# Nanobody substitutions against a sigma-70 family sigma factor

The target was a sigma-70 family RNA polymerase sigma factor from Eubacteriales.

Target sequence: MILIEDDRLAEALLGLSQKDREIFMMHWFLRMTDEQIAKYMDMARRTVNTRRQKAYRLLKELMGGEADD

Starting nanobody, numbered sequentially: QVQLVESGGGLVQPGGSLRLSCAASGFTLSSYTDSWVRQAPGEGFEWVSSISSDGTVKDGDSAKGRFTTSRDDAKNTLYLQMSNLQPEDTGVYYCATWTFLGGGRIVASWGQGTQVTVSS

The two are predicted to dock like this:
Amino acid sequence: MILIEDDRLAEALLGLSQKDREIFMMHWFLRMTDEQIAKYMDMARRTVNTRRQKAYRLLKELMGGEADD
Amino acid sequence: QVQLVESGGGLVQPGGSLRLSCAASGFTLSSYTDSWVRQAPGEGFEWVSSISSDGTVKDGDSAKGRFTTSRDDAKNTLYLQMSNLQPEDTGVYYCATWTFLGGGRIVASWGQGTQVTVSS
């Protein structure tokens, strides 16, 4: 069980659009593939992939993680 | 306290059926997106299905045609009715739910899981 309240993740998630936060949770928390997320949200798979990668990078930066490529 | 407790797993023969339950306490399931996720032995996690706050059900490929996801708001319980089970459906089935609380905060919970074993 994970209760995430008032921490670095919360501040980082506030920096994402609502749709990007949903994509992040579907991938990170629910383990959905980009294809599954695309069908779920009625978006192109490559758009999901691009937004997901952007969301992960922004979260890593805001949480003090490395910008890794 | 936010808590999710799965039950209803067990040993079943191929072609059999099981109904999994996920009882929630400390929050109202119908305000969240509620999901089933499973993990087969030695494999990663696989999303099975979700039901949104408005009751819309979305199924992953493994669930289509065989599994039915529902939610009983009065009992605050999520269900997965599984039919025509096959050995590849063997694994631990978790319920998982999340919502945003505002200010970037989230509530996210996985239950401890219930074992489903499909074997002759």
């Amino acid at each position: 069980m994970i209760l995430i309240e008032d921490d670095r993740l919360a501040e980082a998630l506030l920096g994402l659009s609502q749709k990007d936060r949903e994509i992040f949770m579907m991938h990170w928390f629910l383990r959905m593939t980009d294809e599954q997320i695309a069908k779920y949200m009625d978006m192109a798979r490559r758009t999901v992939n691009t937004r997901r990668q952007k969301a992960y990078r922004l979260l890593k930066e805001l949480m003090g993680g490395e910008a890794d490529d | 306290q936010v808590q999710l407790v799965e039950s209803g797993g067990g040993l079943v023969q191929p072609g059999g059926s099981l109904r999994l339950s996920c009882a929630a306490s400390g929050f109202t399931l119908s305000s969240y997106t509620d999901s089933w996720v499973r993990q087969a032995p030695g494999e990663g996690f696989e999303w099975v299905s979700s039901i949104s706050s408005d009751g819309t059900v979305k199924d992953g490929d493994s669930a289509k045609g065989r599994f039915t996801t529902s939610r009983d708001d009065a009992k605050n319980t999520l269900y997965l009715q599984m039919s025509n089970l096959q050995p590849e459906d063997t694994g631990v089935y978790y319920c998982a739910t999340w919502t945003f609380l505002g200010g970037g905060r989230i509530v996210a919970s996985w239950g401890q899981g219930t074992q489903v074993t499909v074997s002759s």

All structures and binding effects here were computed rather than measured, and may be mistaken.

## Ser35→Asn + Ala96→Val + Ile106→Phe

In the starting binder, CDR1 Ser35 touched target Leu30, and CDR3 Ala96 touched target Phe29. Ile106, also in CDR3, lay against target Ile4, Leu13 and Met25, with a backbone hydrogen bond to Ile4. The combination was predicted to be unfavorable for binding, so the starting design remained the current lead.

Those contacts survived, while Val96 also reached target Leu30 and Phe106 reached target Trp28. The larger side chains may have crowded the interface despite touching more of it.

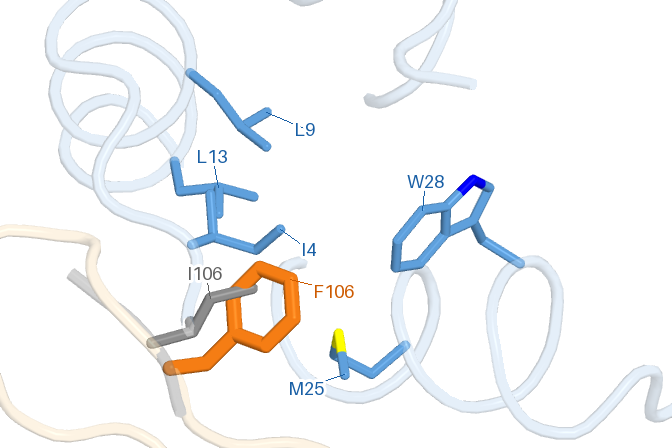
Ile106→Phe, with the old side chain gray, the new one orange, and target Ile4, Leu13, Met25 and Trp28 blue. In every panel, a dashed line is a polar contact in that particular model; some don't hold up in repeat predictions, and the text doesn't count them.

## Ala96→Phe + Ile106→Tyr

Aromatic rings replaced Ala96, beside target Phe29, and Ile106, among target Ile4, Leu13 and Met25. The substitutions sharply reduced predicted affinity. No reliable binding pose emerged, possibly because these nonpolar sites lacked room for the rings.

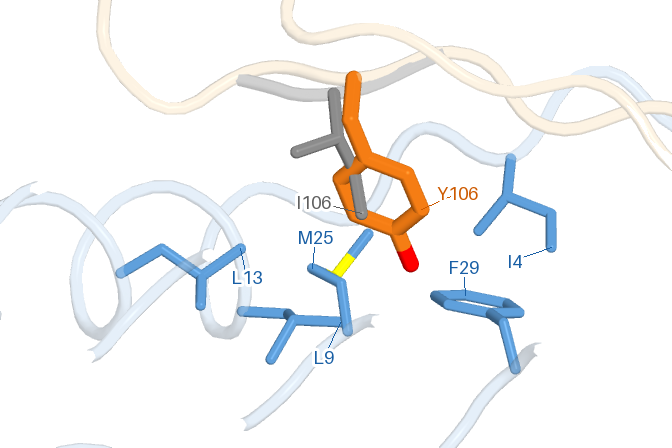
Ile106→Tyr near target Ile4, Leu13, Met25 and Phe29.

## Ser50→Tyr + Thr97→Tyr

CDR2 Ser50 rested on target Tyr40, and CDR3 Thr97 grazed target Phe29. In modelled affinity, this variant came out behind the current lead.

Tyr50 met target Met32 instead of Tyr40, and Tyr97 only brushed target Met1 and Phe29. Binder Trp47 gained target Leu30, but binder Lys58 lost its hydrogen bond to the Tyr40 backbone. A looser hold around Tyr40 may explain the decline.

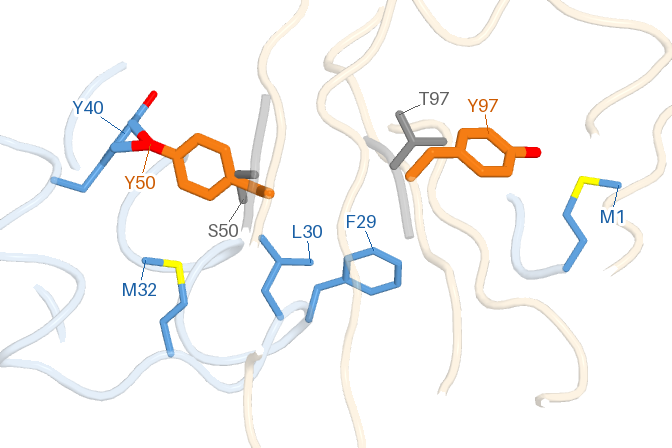
Ser50→Tyr + Thr97→Tyr with target Met1, Phe29, Met32 and Tyr40.

## Ser50→Val + Ile106→Lys + Ser109→Phe

Ser50 contacted target Tyr40, Ile106 the hydrophobic patch around target Leu13, and CDR3 Ser109 target Met1. Applied together, the substitutions were predicted to be highly detrimental to binding. The complex could not be modelled with confidence. Burying a lysine charge among nonpolar residues was one plausible cost.

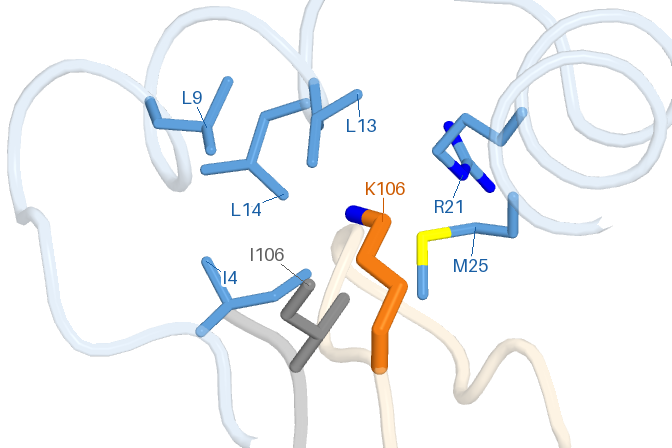
Ile106→Lys among target Ile4, Leu9, Leu13 and Met25.

## Gly104→Leu + Ala108→Ser

In CDR3, Gly104 skimmed target Ala10, Leu13 and Leu14, while Ala108 touched target Phe29 and paired its backbone with target Ile2. This pair was computed to be strongly unfavorable for binding, and its placement was uncertain. Leucine may have restricted a turn that needed glycine's flexibility, or the serine hydroxyl may have lacked a partner.

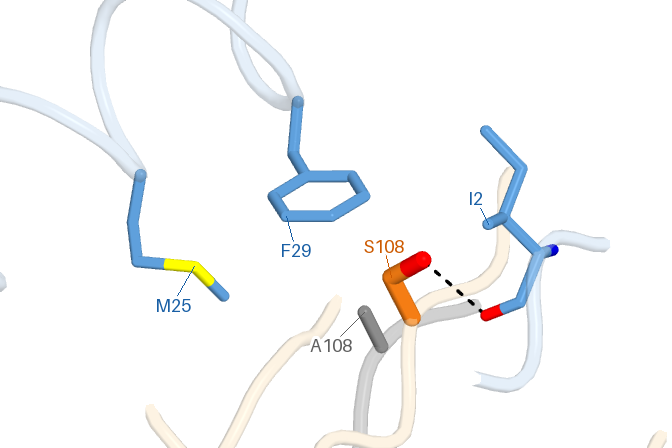
Ala108→Ser beside target Ile2, Met25 and Phe29.

## Ser50→Trp + Ile106→Ala

This variant enlarged Ser50, next to target Tyr40, and trimmed Ile106, next to target Ile4, Leu13 and Met25. The substitutions greatly reduced expected affinity. No dependable pose was found. Alanine probably left the hydrophobic patch underfilled, although the bulky tryptophan could also have been responsible.

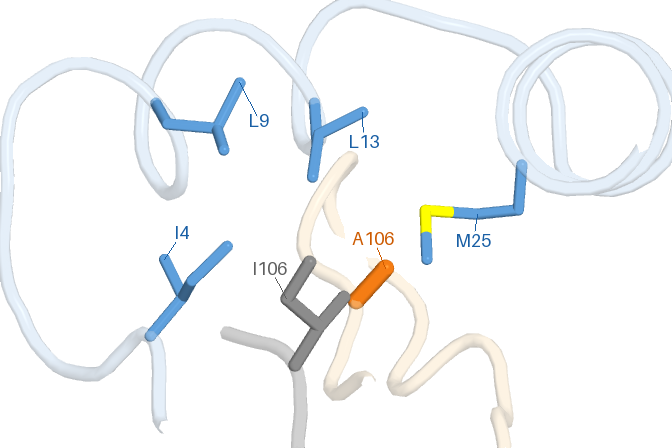
Ile106→Ala, overlaid on the current lead's pose, with target Ile4, Leu9, Leu13 and Met25.

## Ser50→Ile + Ala96→Trp + Ala108→Leu

Ser50 sat against target Tyr40, and both alanines against target Phe29. The variant's predicted affinity came out far behind that of the current lead. Its binding geometry was unresolved, but enlarging both neighbors of Phe29 could have left that ring too little space.

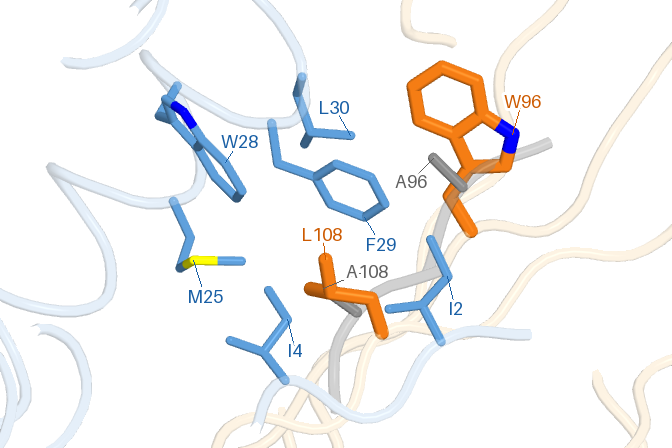
Ala96→Trp + Ala108→Leu around target Met25, Trp28, Phe29 and Leu30.

## Phe100→Met + Ile106→Leu + Ser109→Met

CDR3 Phe100 lay on target Arg21, Glu22 and Met25. Ile106 touched target Ile4, Leu13 and Met25, and Ser109 touched target Met1. In this binder, the set was predicted to be beneficial for binding, and the variant became the current lead.

Met100 now reached target Ala10, Leu13, Leu14 and Arg21, Leu106 met target Leu9, Ala10 and Leu13, and Met109 met target Leu3. The backbone pairing shifted by two residues: target Ile4 bonded to binder Ala108 instead of position 106, and target Ile2 to binder Trp110 instead of Ala108. Binder Val2 lost target Met1.

Flexible nonpolar side chains probably suited the target's leucine-rich helix in this new register, though no single substitution could be credited.

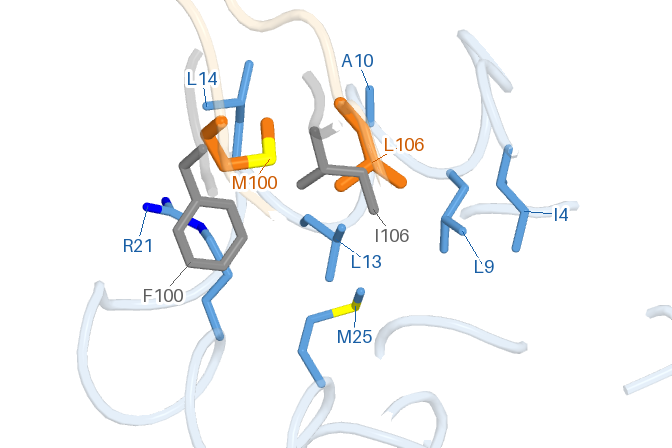
Phe100→Met + Ile106→Leu against target Leu9, Ala10, Leu13, Leu14 and Arg21.

## Trp98→Met + Met109→Tyr

CDR3 Trp98 spanned target Glu22, Met25, Phe29 and Leu30, and Met109 touched target Leu3. The change was modelled as very unfavorable for binding. It gave no trustworthy complex, perhaps because methionine could not replace the broad indole surface against the helix. Tyr109 may also have contributed.

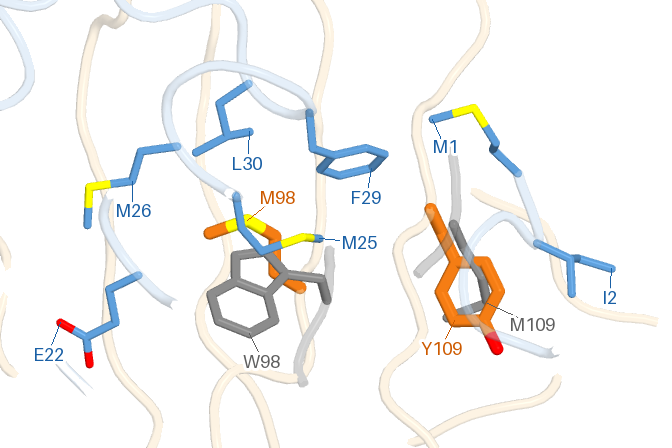
Trp98→Met + Met109→Tyr with target Met1, Glu22, Met25, Phe29 and Leu30.

## Ala108→Pro + Met109→Ser

Ala108 paired with the backbone of target Ile4 and touched target Phe29, while Met109 covered target Leu3. These substitutions severely reduced computed affinity and left the pose in doubt. Proline has no amide hydrogen to donate and likely disrupted strand pairing, while serine offered Leu3 little nonpolar surface.

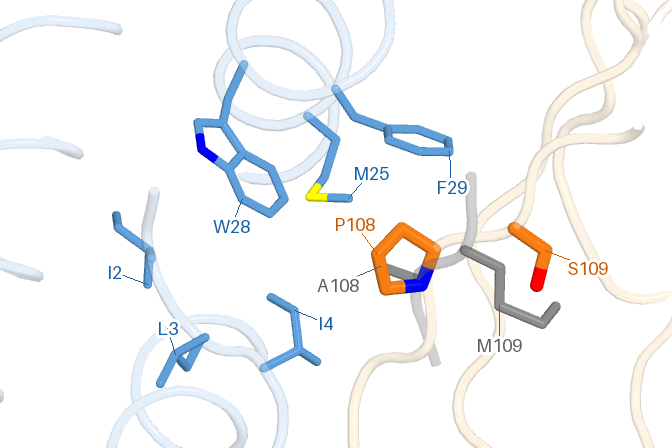
Ala108→Pro + Met109→Ser alongside target Ile2, Leu3, Ile4 and Phe29.

## Asp34→Leu

CDR1 Asp34 had no persistent contact with the target. In predicted affinity, the Leu34 variant came out ahead and replaced the current lead.

Leucine made no lasting contact either, so the contacts did not explain the gain. An effect on the binder's own loop packing was possible.

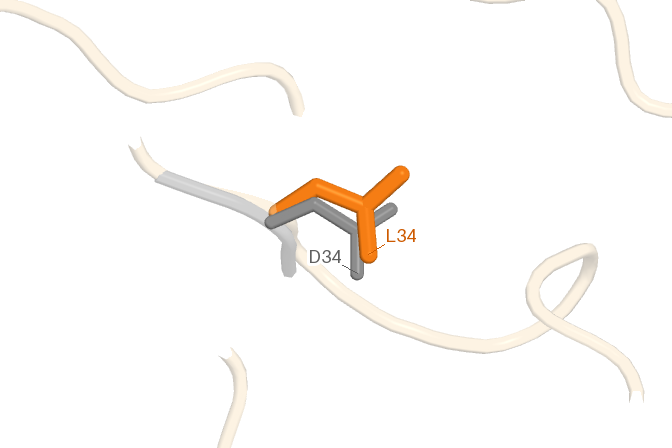
Asp34→Leu, with no target residue near enough to show.

## Ala108→Lys

Ala108 nestled against target Ile4 and Phe29 and hydrogen-bonded to the Ile4 backbone. Lysine here was predicted to be roughly neutral for binding and was not kept.

Lys108 lay along target Trp28 and Phe29, and binder Trp47 gained target Leu30. These contacts may have offset several losses: the backbone bonds to target Ile2 and Ile4, binder Met100's contact with target Ala10, and binder Asp61's salt bridge to target Lys39.

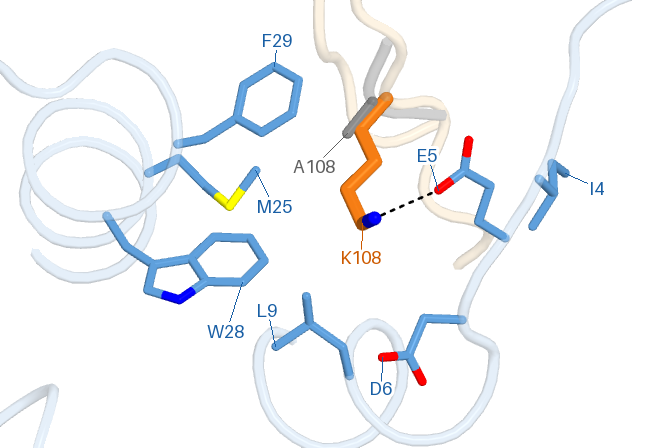
Ala108→Lys near target Ile4, Trp28 and Phe29.

## Thr97→Phe

Thr97 made only glancing contact with target Phe29. The substitution was about neutral for predicted binding and was not carried forward.

Phe97 stayed just as marginal, suggesting that its ring added little to the interface. Binder Met109 picked up target Met1, while binder Asp61 lost its salt bridge to target Lys39.

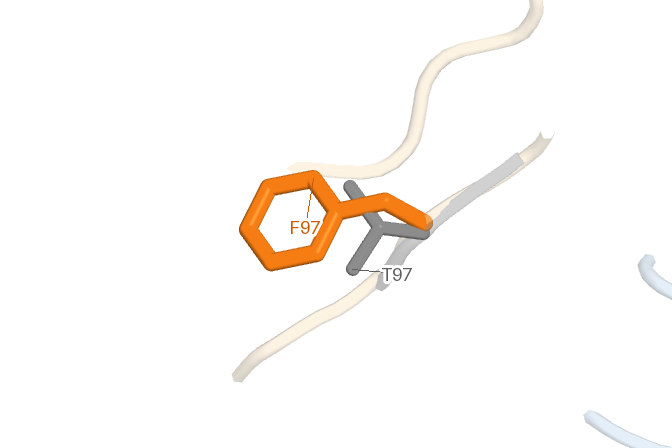
Thr97→Phe, with no target residue within drawing range.

## Leu106→Trp

Leu106 fitted against target Leu9, Ala10 and Leu13. The substitution greatly reduced modelled affinity.

Trp106 contacted target Ile4, Leu13 and Met25 instead. Binder Ala96 gained target Phe29, but binder Trp110 lost its hydrogen bond to that residue's backbone. Binder Met100 and Asp61 also parted from target Ala10 and Lys39, respectively. The indole was probably too large, disturbing the fit well beyond its own site.

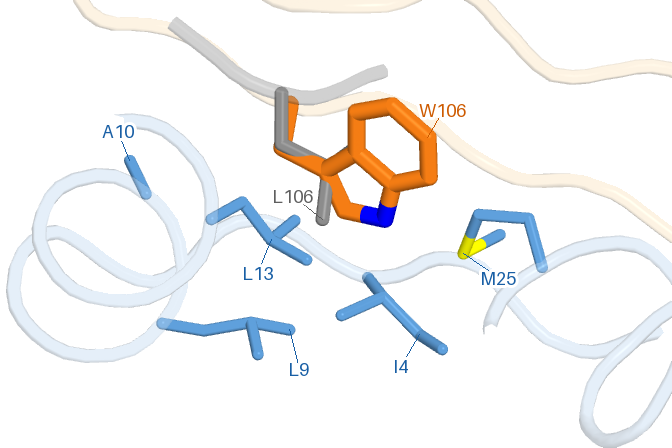
Leu106→Trp amid target Ile4, Leu9, Ala10, Leu13 and Met25.

## Ser35→Asn + Thr99→Asn

Ser35 touched target Leu30, whereas CDR3 Thr99 had no stable target partner. This variant came out ahead in computed affinity and became the current lead.

Asn35 still touched Leu30 and Asn99 found no regular partner, leaving the gain unexplained by contacts. Asn35 had also appeared in the unfavorable first variant, so a group's outcome need not apply to each member.

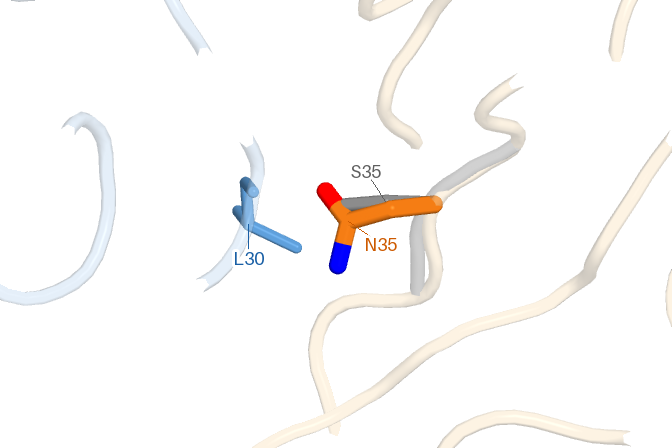
Ser35→Asn next to target Leu30.

## Ser50→Met + Gly104→Ser + Arg105→Thr

Ser50 contacted target Tyr40. In CDR3, Gly104 brushed target Ala10 and Leu14, and Arg105 brushed Ala10. The trio was predicted to be detrimental to binding and was dropped.

Met50 reached target Met32 and Tyr40, Ser104 stayed peripheral, and Thr105 made no consistent contact. Binder Gln112 gained target Met1, but binder Trp47 lost target Tyr40 and binder Met100 lost target Leu13. Displacing established packing may have cost more than the new contacts returned.

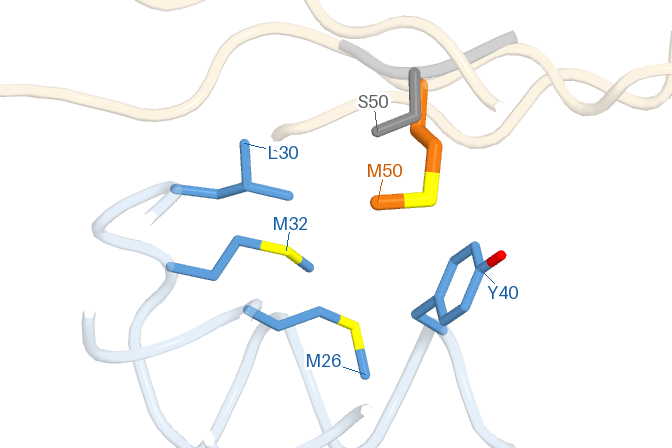
Ser50→Met with target Leu30, Met32 and Tyr40.

## Final design and what the target favored

The best design carried Asp34→Leu + Ser35→Asn + Thr99→Asn + Phe100→Met + Ile106→Leu + Ser109→Met. It was predicted to bind far better than the starting nanobody, with a confidently modelled interface.

Final sequence: QVQLVESGGGLVQPGGSLRLSCAASGFTLSSYTLNWVRQAPGEGFEWVSSISSDGTVKDGDSAKGRFTTSRDDAKNTLYLQMSNLQPEDTGVYYCATWNMLGGGRLVAMWGQGTQVTVSS

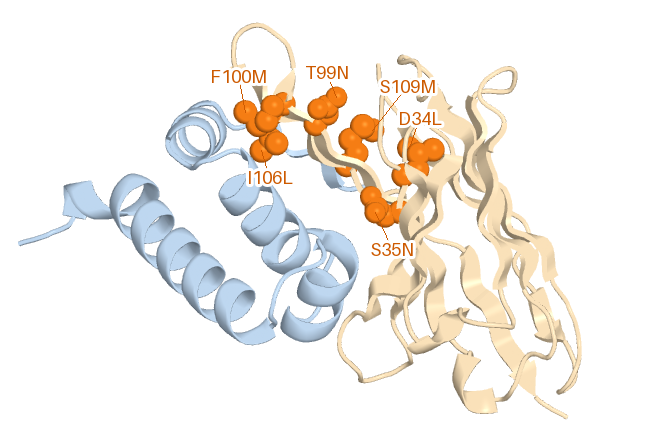
The final complex, with the target pale blue, the binder pale orange and substituted side chains as orange spheres.

The predictions favored a largely hydrophobic interface centered on CDR3. Flexible nonpolar Met100 and Leu106 covered the target helix from Leu9 to Leu14, and the broad ring of Trp98 covered target Glu22, Met25 and Phe29. Ala108 and framework Trp110 paired their backbones with target Ile4 and Ile2 and both touched Phe29, while nonpolar Met109 lay on target Leu3.

Framework aromatics extended the surface, with Phe45 on target Arg31 and Trp47 on target Met32, Gln36 and Tyr40. Small Ser50 and the longer Lys58 also met Tyr40. Leucine was preferred over aspartate at binder position 34, and Asn35 and Asn99 were favored as a pair.

The predictions argued most directly against tryptophan at binder position 106. Evidence from combined substitutions also discouraged other aromatic, charged or very small residues there, larger residues at 50 and 96, replacement of Trp98 or Gly104, and proline in the paired strand.